Minibinder substitutions against a bacterial HTH AsnC-type domain-containing protein

The starting design is an 83-residue minibinder that lays a strand along a strand of its target, a bacterial HTH AsnC-type domain-containing protein, and rests a helix beside it. All structures and binding effects here are model predictions, untested by any assay.

Target: MKLDKTDKKILDTLQDNAKITNAQLAAEAGISPPGMIERVKRLENSGVIKKYVALVNPAAVGKGTLAMVNVSLAAHQLPSLDSFTDKINKMEEVLECYHVAGDDDFLLKIAVEDINSYEKFLLEKLTKVEGISKIKTTFVLSTVKYNTKIHFNINQRSQ

Starting design: GKAKKLKSHKSLSMTLPNVGDPEALKLYVKFLKKLYRIVMELINGDDEDEDEKFEELEEVVEEAEGEFDIAAEFIEFLRERLQ

Backbone model:
Amino acid sequence: MKLDKTDKKILDTLQDNAKITNAQLAAEAGISPPGMIERVKRLENSGVIKKYVALVNPAAVGKGTLAMVNVSLAAHQLPSLDSFTDKINKMEEVLECYHVAGDDDFLLKIAVEDINSYEKFLLEKLTKVEGISKIKTTFVLSTVKYNTKIHFNINQRSQ
Amino acid sequence: GKAKKLKSHKSLSMTLPNVGDPEALKLYVKFLKKLYRIVMELINGDDEDEDEKFEELEEVVEEAEGEFDIAAEFIEFLRERLQ
């Protein structure tokens, strides 16, 4: 799907405020409200817009203890990777999991209530995943920046 | 740059090199809890007991370094910031 200038303006605005009305969004983009409805629907159905969610402050809901966890697997075979990722996807404590390049295989972002909850997560869940050989815990002391907005150049070419 | 790489490790981290060792895992969790508690008390607490808490932190780090890889450059950074 090819994005035109209006599509990019829509995406830019929706990433800041998804509760904006289609009428307001249409006015900002300079098109009719029916045309805006059709464009937004197309962006949703094509998967350019993945989904709409609220972003919750973890501390405000008692999940303010954050850790980044590096994980190394003992064997790097495709069945082992699938088993690991399936188990990780079921763990509510794991907000993000990335397969990374470097000394370790995966980087996880963990949110729990407190350090005792992190202990339980390690002992009862993470270390019970077969194939994990090494872990490194790095505690997040503060979140300096958290931004989900993807910036892109609405005016295509610089040269 | 080289300077950017050196400054990117201002975090408190500790590595458990063998997840399959139950005694190492117990010690790992013990030290993580101690380190986390002391560091958060230093960051969020008042200045009362600050010198005593840094002494405790240094003792825990030294003991943990005997068992685990620990990146503790953050402790020096924190000490300079709280002075």
């Amino acid at each position: 799907m090819k994005l035109d200038k209006t599509d990019k303006k829509i995406l830019d605005t929706l990433q800041d405020n998804a509760k904006i009305t289609n009428a307001q969004l249409a006015a900002e983009a300079g098109i009719s409200p029916p045309g805006m409805i059709e464009r937004v629907k197309r962006l949703e159905n094509s998967g350019v817009i993945k989904k709409y969610v609220a972003l919750v402050n973890p501390a405000a809901v008692g999940k303010g203890t954050l850790a980044m966890v590096n994980v190394s697997l003992a064997a790097h075979q495709l069945p082992s990777l699938d088993s690991f990722t399936d188990k990780i996807n079921k763990m509510e404590e794991v907000l993000e999991c990335y397969h990374v390049a470097g000394d370790d295989d995966f980087l996880l972002k963990i949110a729990v209530e407190d350090i005792n909850s992190y202990e339980k997560f390690l002992l009862e869940k993470l270390t019970k995943v077969e194939g994990i050989s090494k872990i490194k815990t790095t505690f997040v002391l503060s979140t300096v920046k958290y931004n989900t907005k993807i910036h892109f150049n609405i005016n295509q070419r610089s040269q | 740059g080289k300077a950017k790489k050196l400054k990117s490790h201002k975090s408190l981290s500790m590595t458990l090199p063998n997840v399959g060792d139950p005694e190492a895992l117990k010690l790992y969790v013990k030290f993580l809890k101690k380190l986390y508690r002391i560091v958060m008390e230093l960051i969020n607490g008042d200045d009362e007991d600050e010198d005593e808490k840094f002494e405790e932190l240094e003792e825990v780090v030294e003991e943990a370094e005997g068992e685990f890889d620990i990146a503790a450059e953050f402790i020096e950074f924190l000490r300079e910031r709280l002075q």

Binder L12, M14 and L16 make backbone hydrogen bonds to target F139, T137 and I135, and binder V19 nestles among target T127 and I132 to I135. The binder's second helix, from L25 to I43, covers the target's I115 to T127 helix and one face of the strand. Each variant is compared with the parent sequence, the best design up to that point. Substitutions are always in the binder, and target residues are marked as such.

The first variant is V29->I/F74->L/L78->I. V29 lies against target E119 and L123, while the other two are off the interface. It is a predicted gain and becomes the parent sequence. I29 keeps the same partners and may fill the space better with its extra carbon, though the distant substitutions could also contribute.

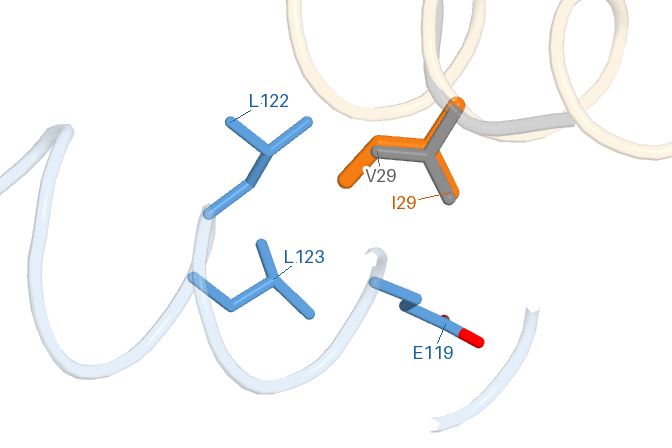
V29->I beside target E119, L122 and L123, with the old side chain gray, the new one orange and target residues blue. In every panel, a dashed line is a polar contact in that particular model; a bond that most other predictions lack is treated as absent in the text.

In P17->N/N18->D/R37->L, the two loop residues only graze the target around S133, and R37 has no lasting contact. Predicted binding is essentially unchanged, so the parent sequence stays. L37 reaches target I115 with no evident net benefit, and the loop pair remains peripheral.

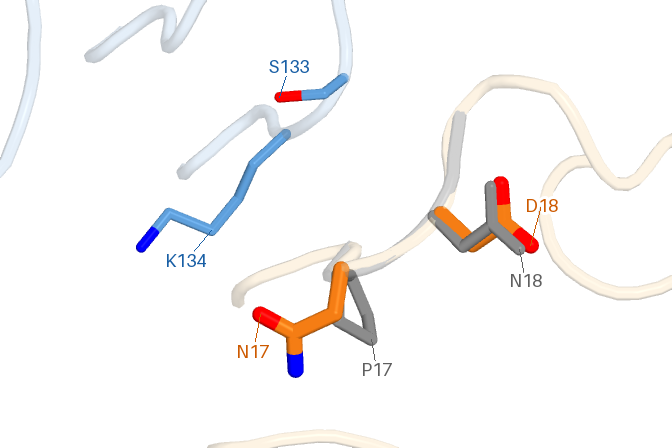
P17->N/N18->D with target S133 and K134.

K10->A/D46->G/E58->L removes three charges, of which only K10 even brushes the target, at L141. The result is a predicted gain, and all three are carried forward. The substituted positions make no new contacts, so these do not explain it.

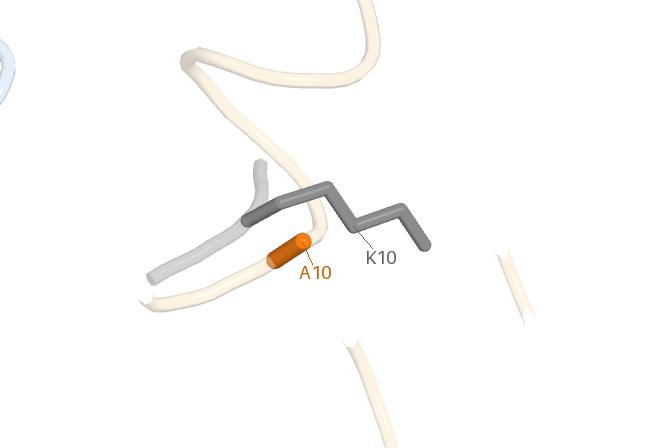
K10->A, with no target residue close enough to draw.

Next is L16->I/L25->P/R81->A. L16 pairs with target I135, L25 touches target L123 and T127, and R81 is away from the target. This gives a predicted loss. I16 keeps the backbone bond, but P25 loses target L123. Proline is a plausible cause, since it offers less nonpolar reach and can disturb a helix.

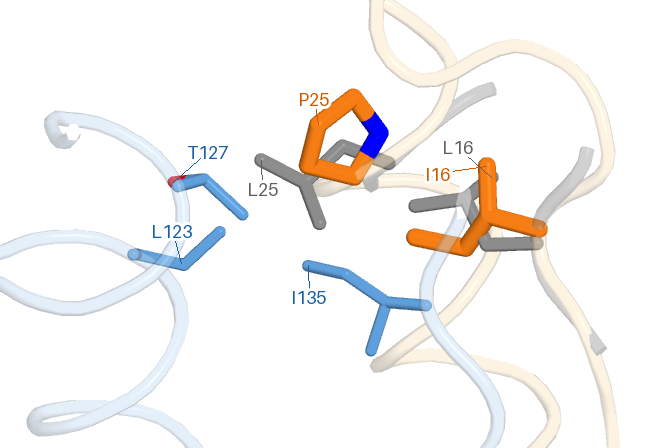
L16->I/L25->P with target L123, T127 and I135.

K34->Q/D49->G/K53->L alters three residues that make no regular contact with the target. The prediction comes out about level, and the parent sequence is kept. The replacements also stay clear of the target, suggesting these charges matter little to the interface.

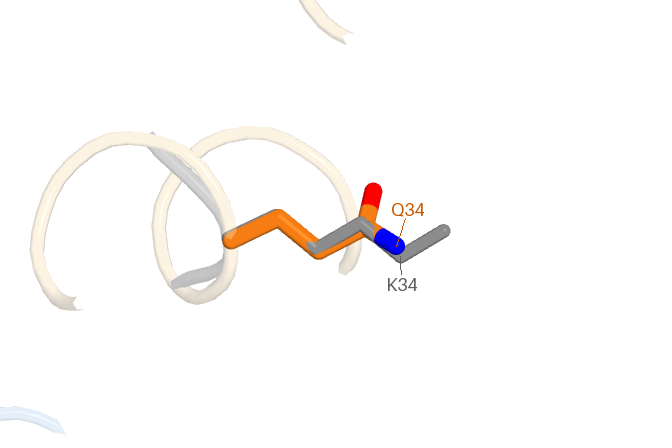
K34->Q, with no target residue within drawing range.

In L6->Y/L16->Q/L32->Q, L6 skims target L141, L16 pairs with target I135, and L32 sits among target Y118, T137 and F139. A large predicted loss follows, and the binder can no longer be placed reliably. Two leucines in a mostly nonpolar interface become amides, which are probably costly to bury.

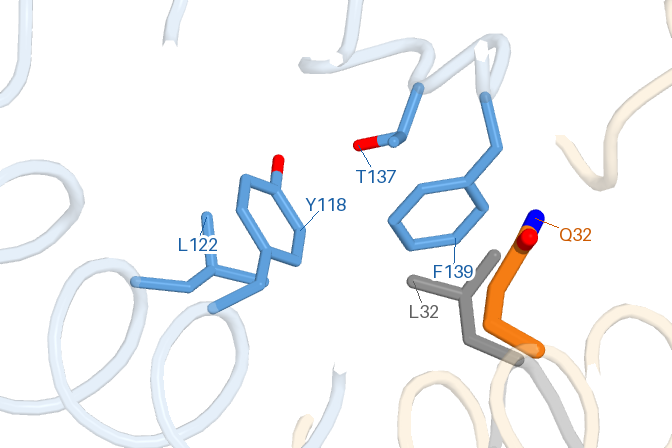
L32->Q with target Y118, L122, T137 and F139.

A10->Q/L12->Y/K33->I involves peripheral A10, L12, which pairs with target F139 and leans on it and target L141, and K33, which touches target I115, hydrogen-bonds to target N116 and forms a salt bridge with target E119. The predicted loss is large. Y12 retains only target L141, and I33 stays close to the target helix but cannot make either polar bond. Either change could account for the drop.

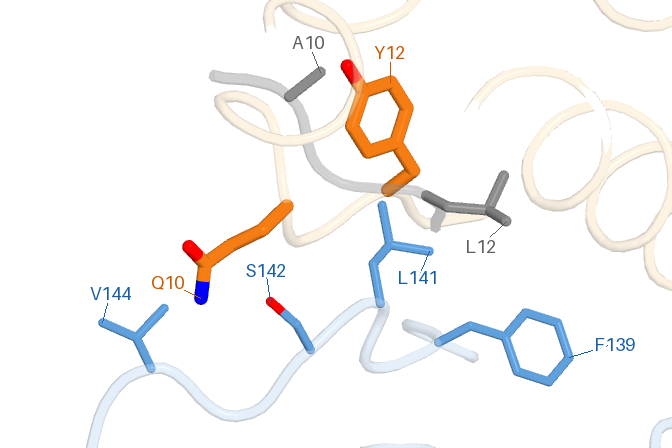
L12->Y/A10->Q with target F139, L141 and S142.

L12->G/T15->S/L16->F rewrites the strand where it meets target F139 and L141, K134, and I135, respectively. This too is a large predicted loss. S15 and F16 keep their partners, but G12 lets go of the target and binder V19 loses its backbone bond to target S133. Glycine, flexible and without a side chain, likely frays the pairing.

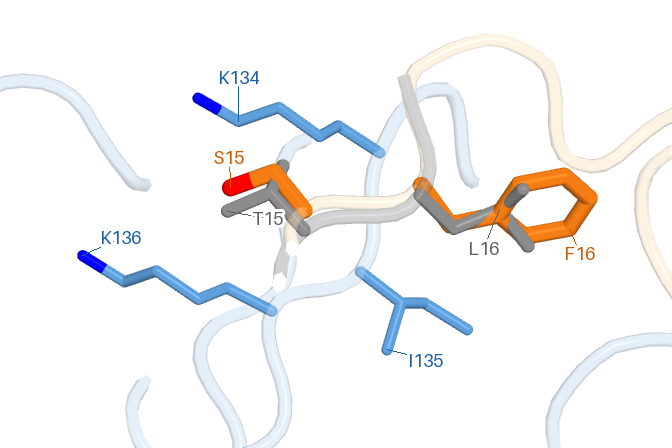
L16->F/T15->S with target K134, I135 and K136.

In K7->M/L16->F/Y36->W, K7 is at the fringe of target L141 and S142, L16 pairs with target I135, and Y36 rests against target I115 and F139. The variant shows a predicted loss. M7 settles against target L141 and W36 adds target T65, yet binder L12 loses side-chain contact with target F139. The bulkier rings may crowd the strand.

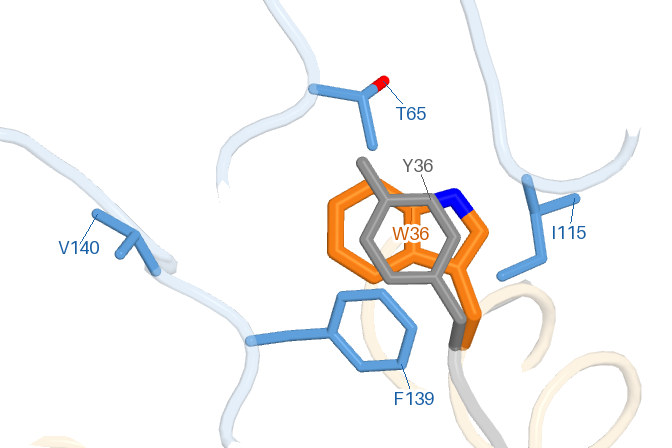
Y36->W with target T65, I115 and F139.

L6->I/K7->L/M14->L changes two residues on the margin of target L141, plus M14, which pairs with target T137. A predicted loss results. L14 keeps the backbone bond and binder Y36 gains a hydrogen bond to target T65, while I6 drifts off and binder L12's side chain again slips from target F139. The contacts single out no one cause.

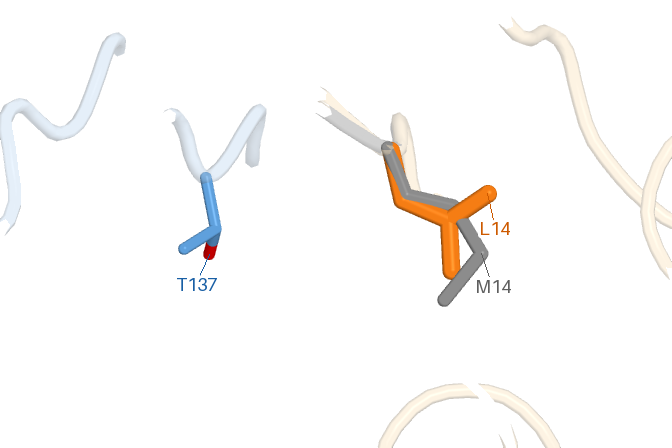
M14->L with target T137.

With A10->D/P17->Q/L25->H, the first two old residues hardly reach the target, whereas L25 lies against target L123 and T127. The model predicts a large loss. H25 keeps both neighbors and Q17 meets target K134, but binder L12, V19 and L32 each shed a contact. A polar ring may be a poor match for the patch leucine covered.

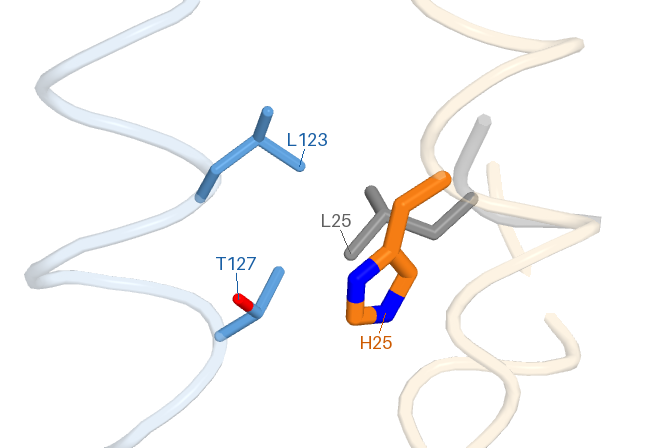
L25->H with target L123 and T127.

V19->Y/I29->K/L32->Y replaces V19, tucked between target T127 and I132 to I135, I29, against target E119 and L123, and L32, against target Y118, T137 and F139. The outcome is a large predicted loss, with no dependable bound arrangement. Two big rings and a charge probably overwhelm sites that held compact aliphatic groups.

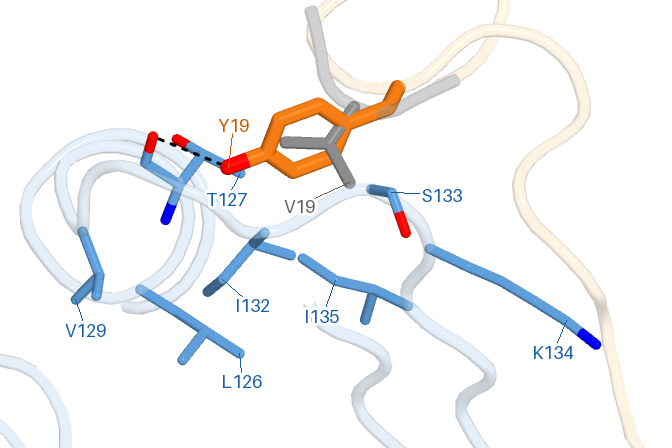
V19->Y with target T127 and I132 to I135.

In H9->E/L16->I/P17->N, H9 is off the interface, L16 pairs with target I135, and P17 brushes target S133 and K134. This is a predicted gain and the new parent sequence. I16 adds side-chain contact with target I135, and β-branched residues generally suit strands. That points to proline in the earlier loss that included I16, although neither variant isolates a substitution.

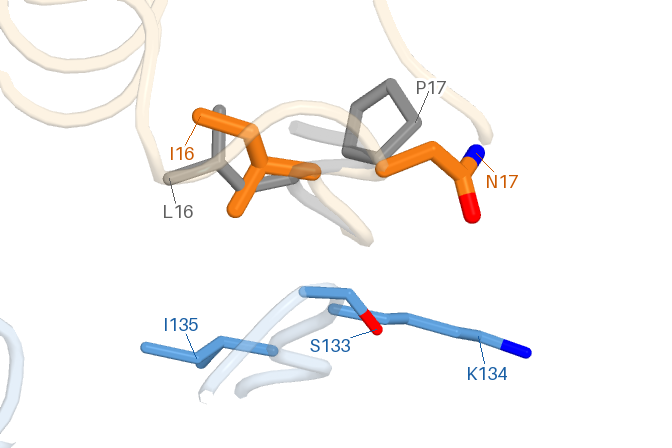
L16->I/P17->N with target S133, K134 and I135.

L12->N/I16->M/K33->I alters L12 at target F139 and L141, I16 at target I135, and K33 at target I115, N116 and E119. It brings a large predicted loss. N12 and M16 still hydrogen-bond to the target backbone but lose their side-chain packing, and I33 touches only target I115. Losing both nonpolar contact and the salt bridge is the likely explanation.

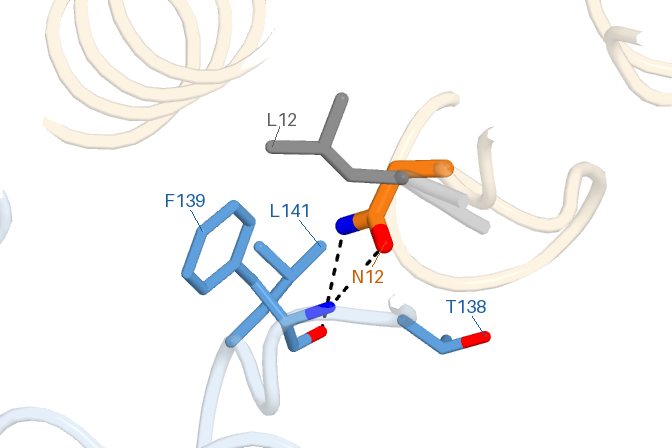
L12->N with target T138, F139 and L141.

In N18->Y/I29->H/L32->I, N18 just reaches target S133, I29 meets target E119 and L123, and L32 meets target T137 and F139. The predicted loss is large, and the binder's position becomes uncertain. Histidine may be too polar beside target L123, and isoleucine's early branch may fit poorly where leucine sat.

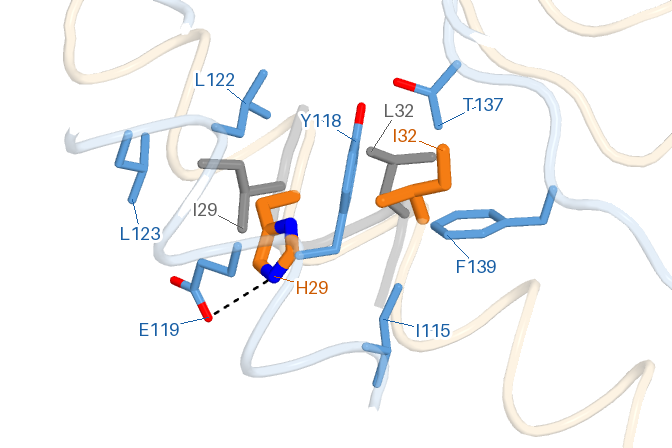
I29->H/L32->I with target E119, L123, T137 and F139.

S11->Y/V19->L/L25->H changes S11, at the edge of target T138, along with V19 and L25, which both touch target T127 among other residues. Another large predicted loss follows. Y11 finds no partner, L19 loses target T127, and H25 keeps leucine's neighbors. The V19 pocket may be too snug for leucine, though H25 appears in an earlier large loss as well.

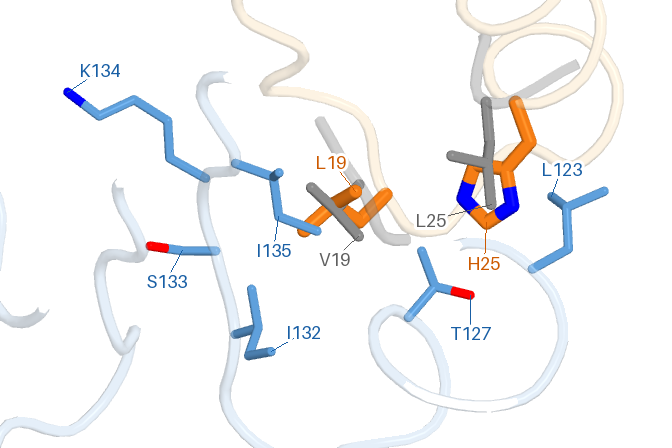
V19->L/L25->H with target L123, T127 and I132 to I135.

In K7->Y/I16->L/R37->M, K7 skirts target L141 and S142, I16 lies against target I135, and R37 now hydrogen-bonds to target N116. The variant is a predicted loss. Y7 gains contact with target L141, but M37 cannot keep the hydrogen bond and L16 retains only its backbone bond, consistent with isoleucine fitting better there.

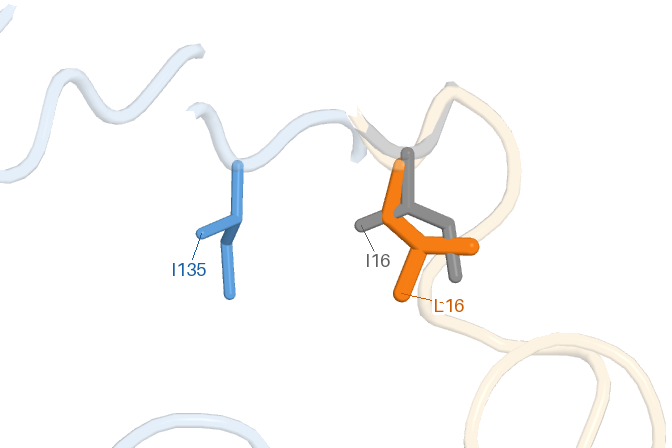
I16->L with target I135.

L12->I/I16->M/Y28->R replaces the residues paired with target F139 and I135, and Y28, which hydrogen-bonds to the side chain and backbone of target T137. It comes out as a large predicted loss. I12 and M16 keep their backbone bonds but lose side-chain contact with those partners, and R28 disengages. A new salt bridge from binder D69 to target K136 apparently cannot compensate.

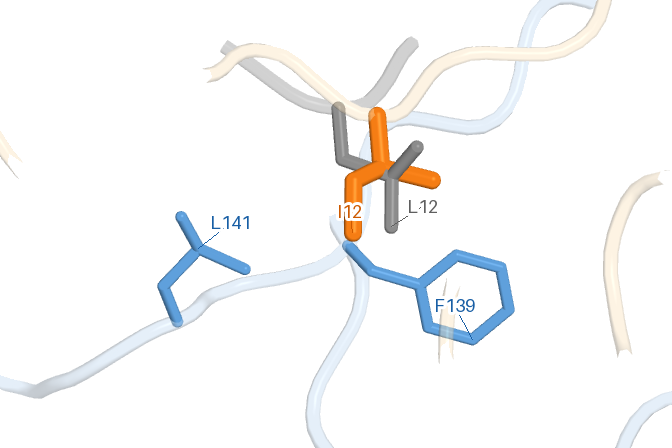
L12->I with target F139 and L141.

The best design overall is the parent sequence reached with H9->E/L16->I/P17->N, which also carries V29->I/F74->L/L78->I and K10->A/D46->G/E58->L. It shows a large predicted gain over the start, with a confidently modelled interface.

Final design: GKAKKLKSEASLSMTINNVGDPEALKLYIKFLKKLYRIVMELINGGDEDEDEKFEELLEVVEEAEGEFDIAAELIEFIRERLQ

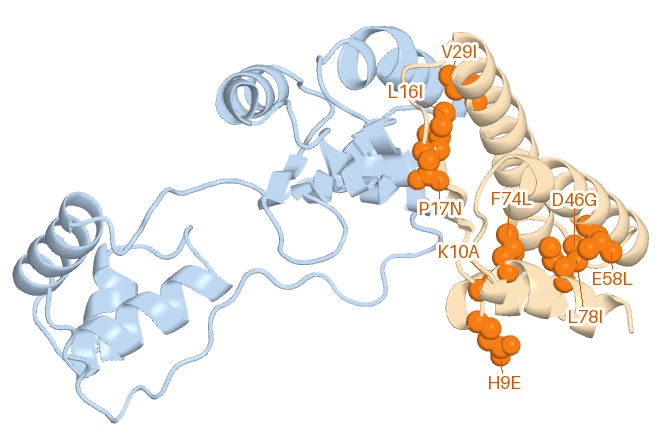
The final complex, with the target pale blue, the binder pale orange and side chains that differ from the start as orange spheres.

For this target, the predictions favor a binder strand paired through positions 12, 14 and 16 with target F139, T137 and I135, with leucine at 12 and isoleucine at 16. They favor a compact valine at 19, and aliphatic L25, I29 and L32 covering target L123, T127 and F139. Polar anchors complete the modelled interface: binder Y28 to target T137, K33 to target N116 and E119, and Y36, which also covers target I115 and F139, to target T65.

Because substitutions come in groups, these preferences are inferences. The predictions argue against polar residues or new bulky rings at the aliphatic sites, glycine at 12, proline at 25, and giving up Y28 or the K33 salt bridge. Added contacts at the rim do not appear to repay a disturbed center, while binder positions 17, 18, 34, 49 and 53 look more tolerant.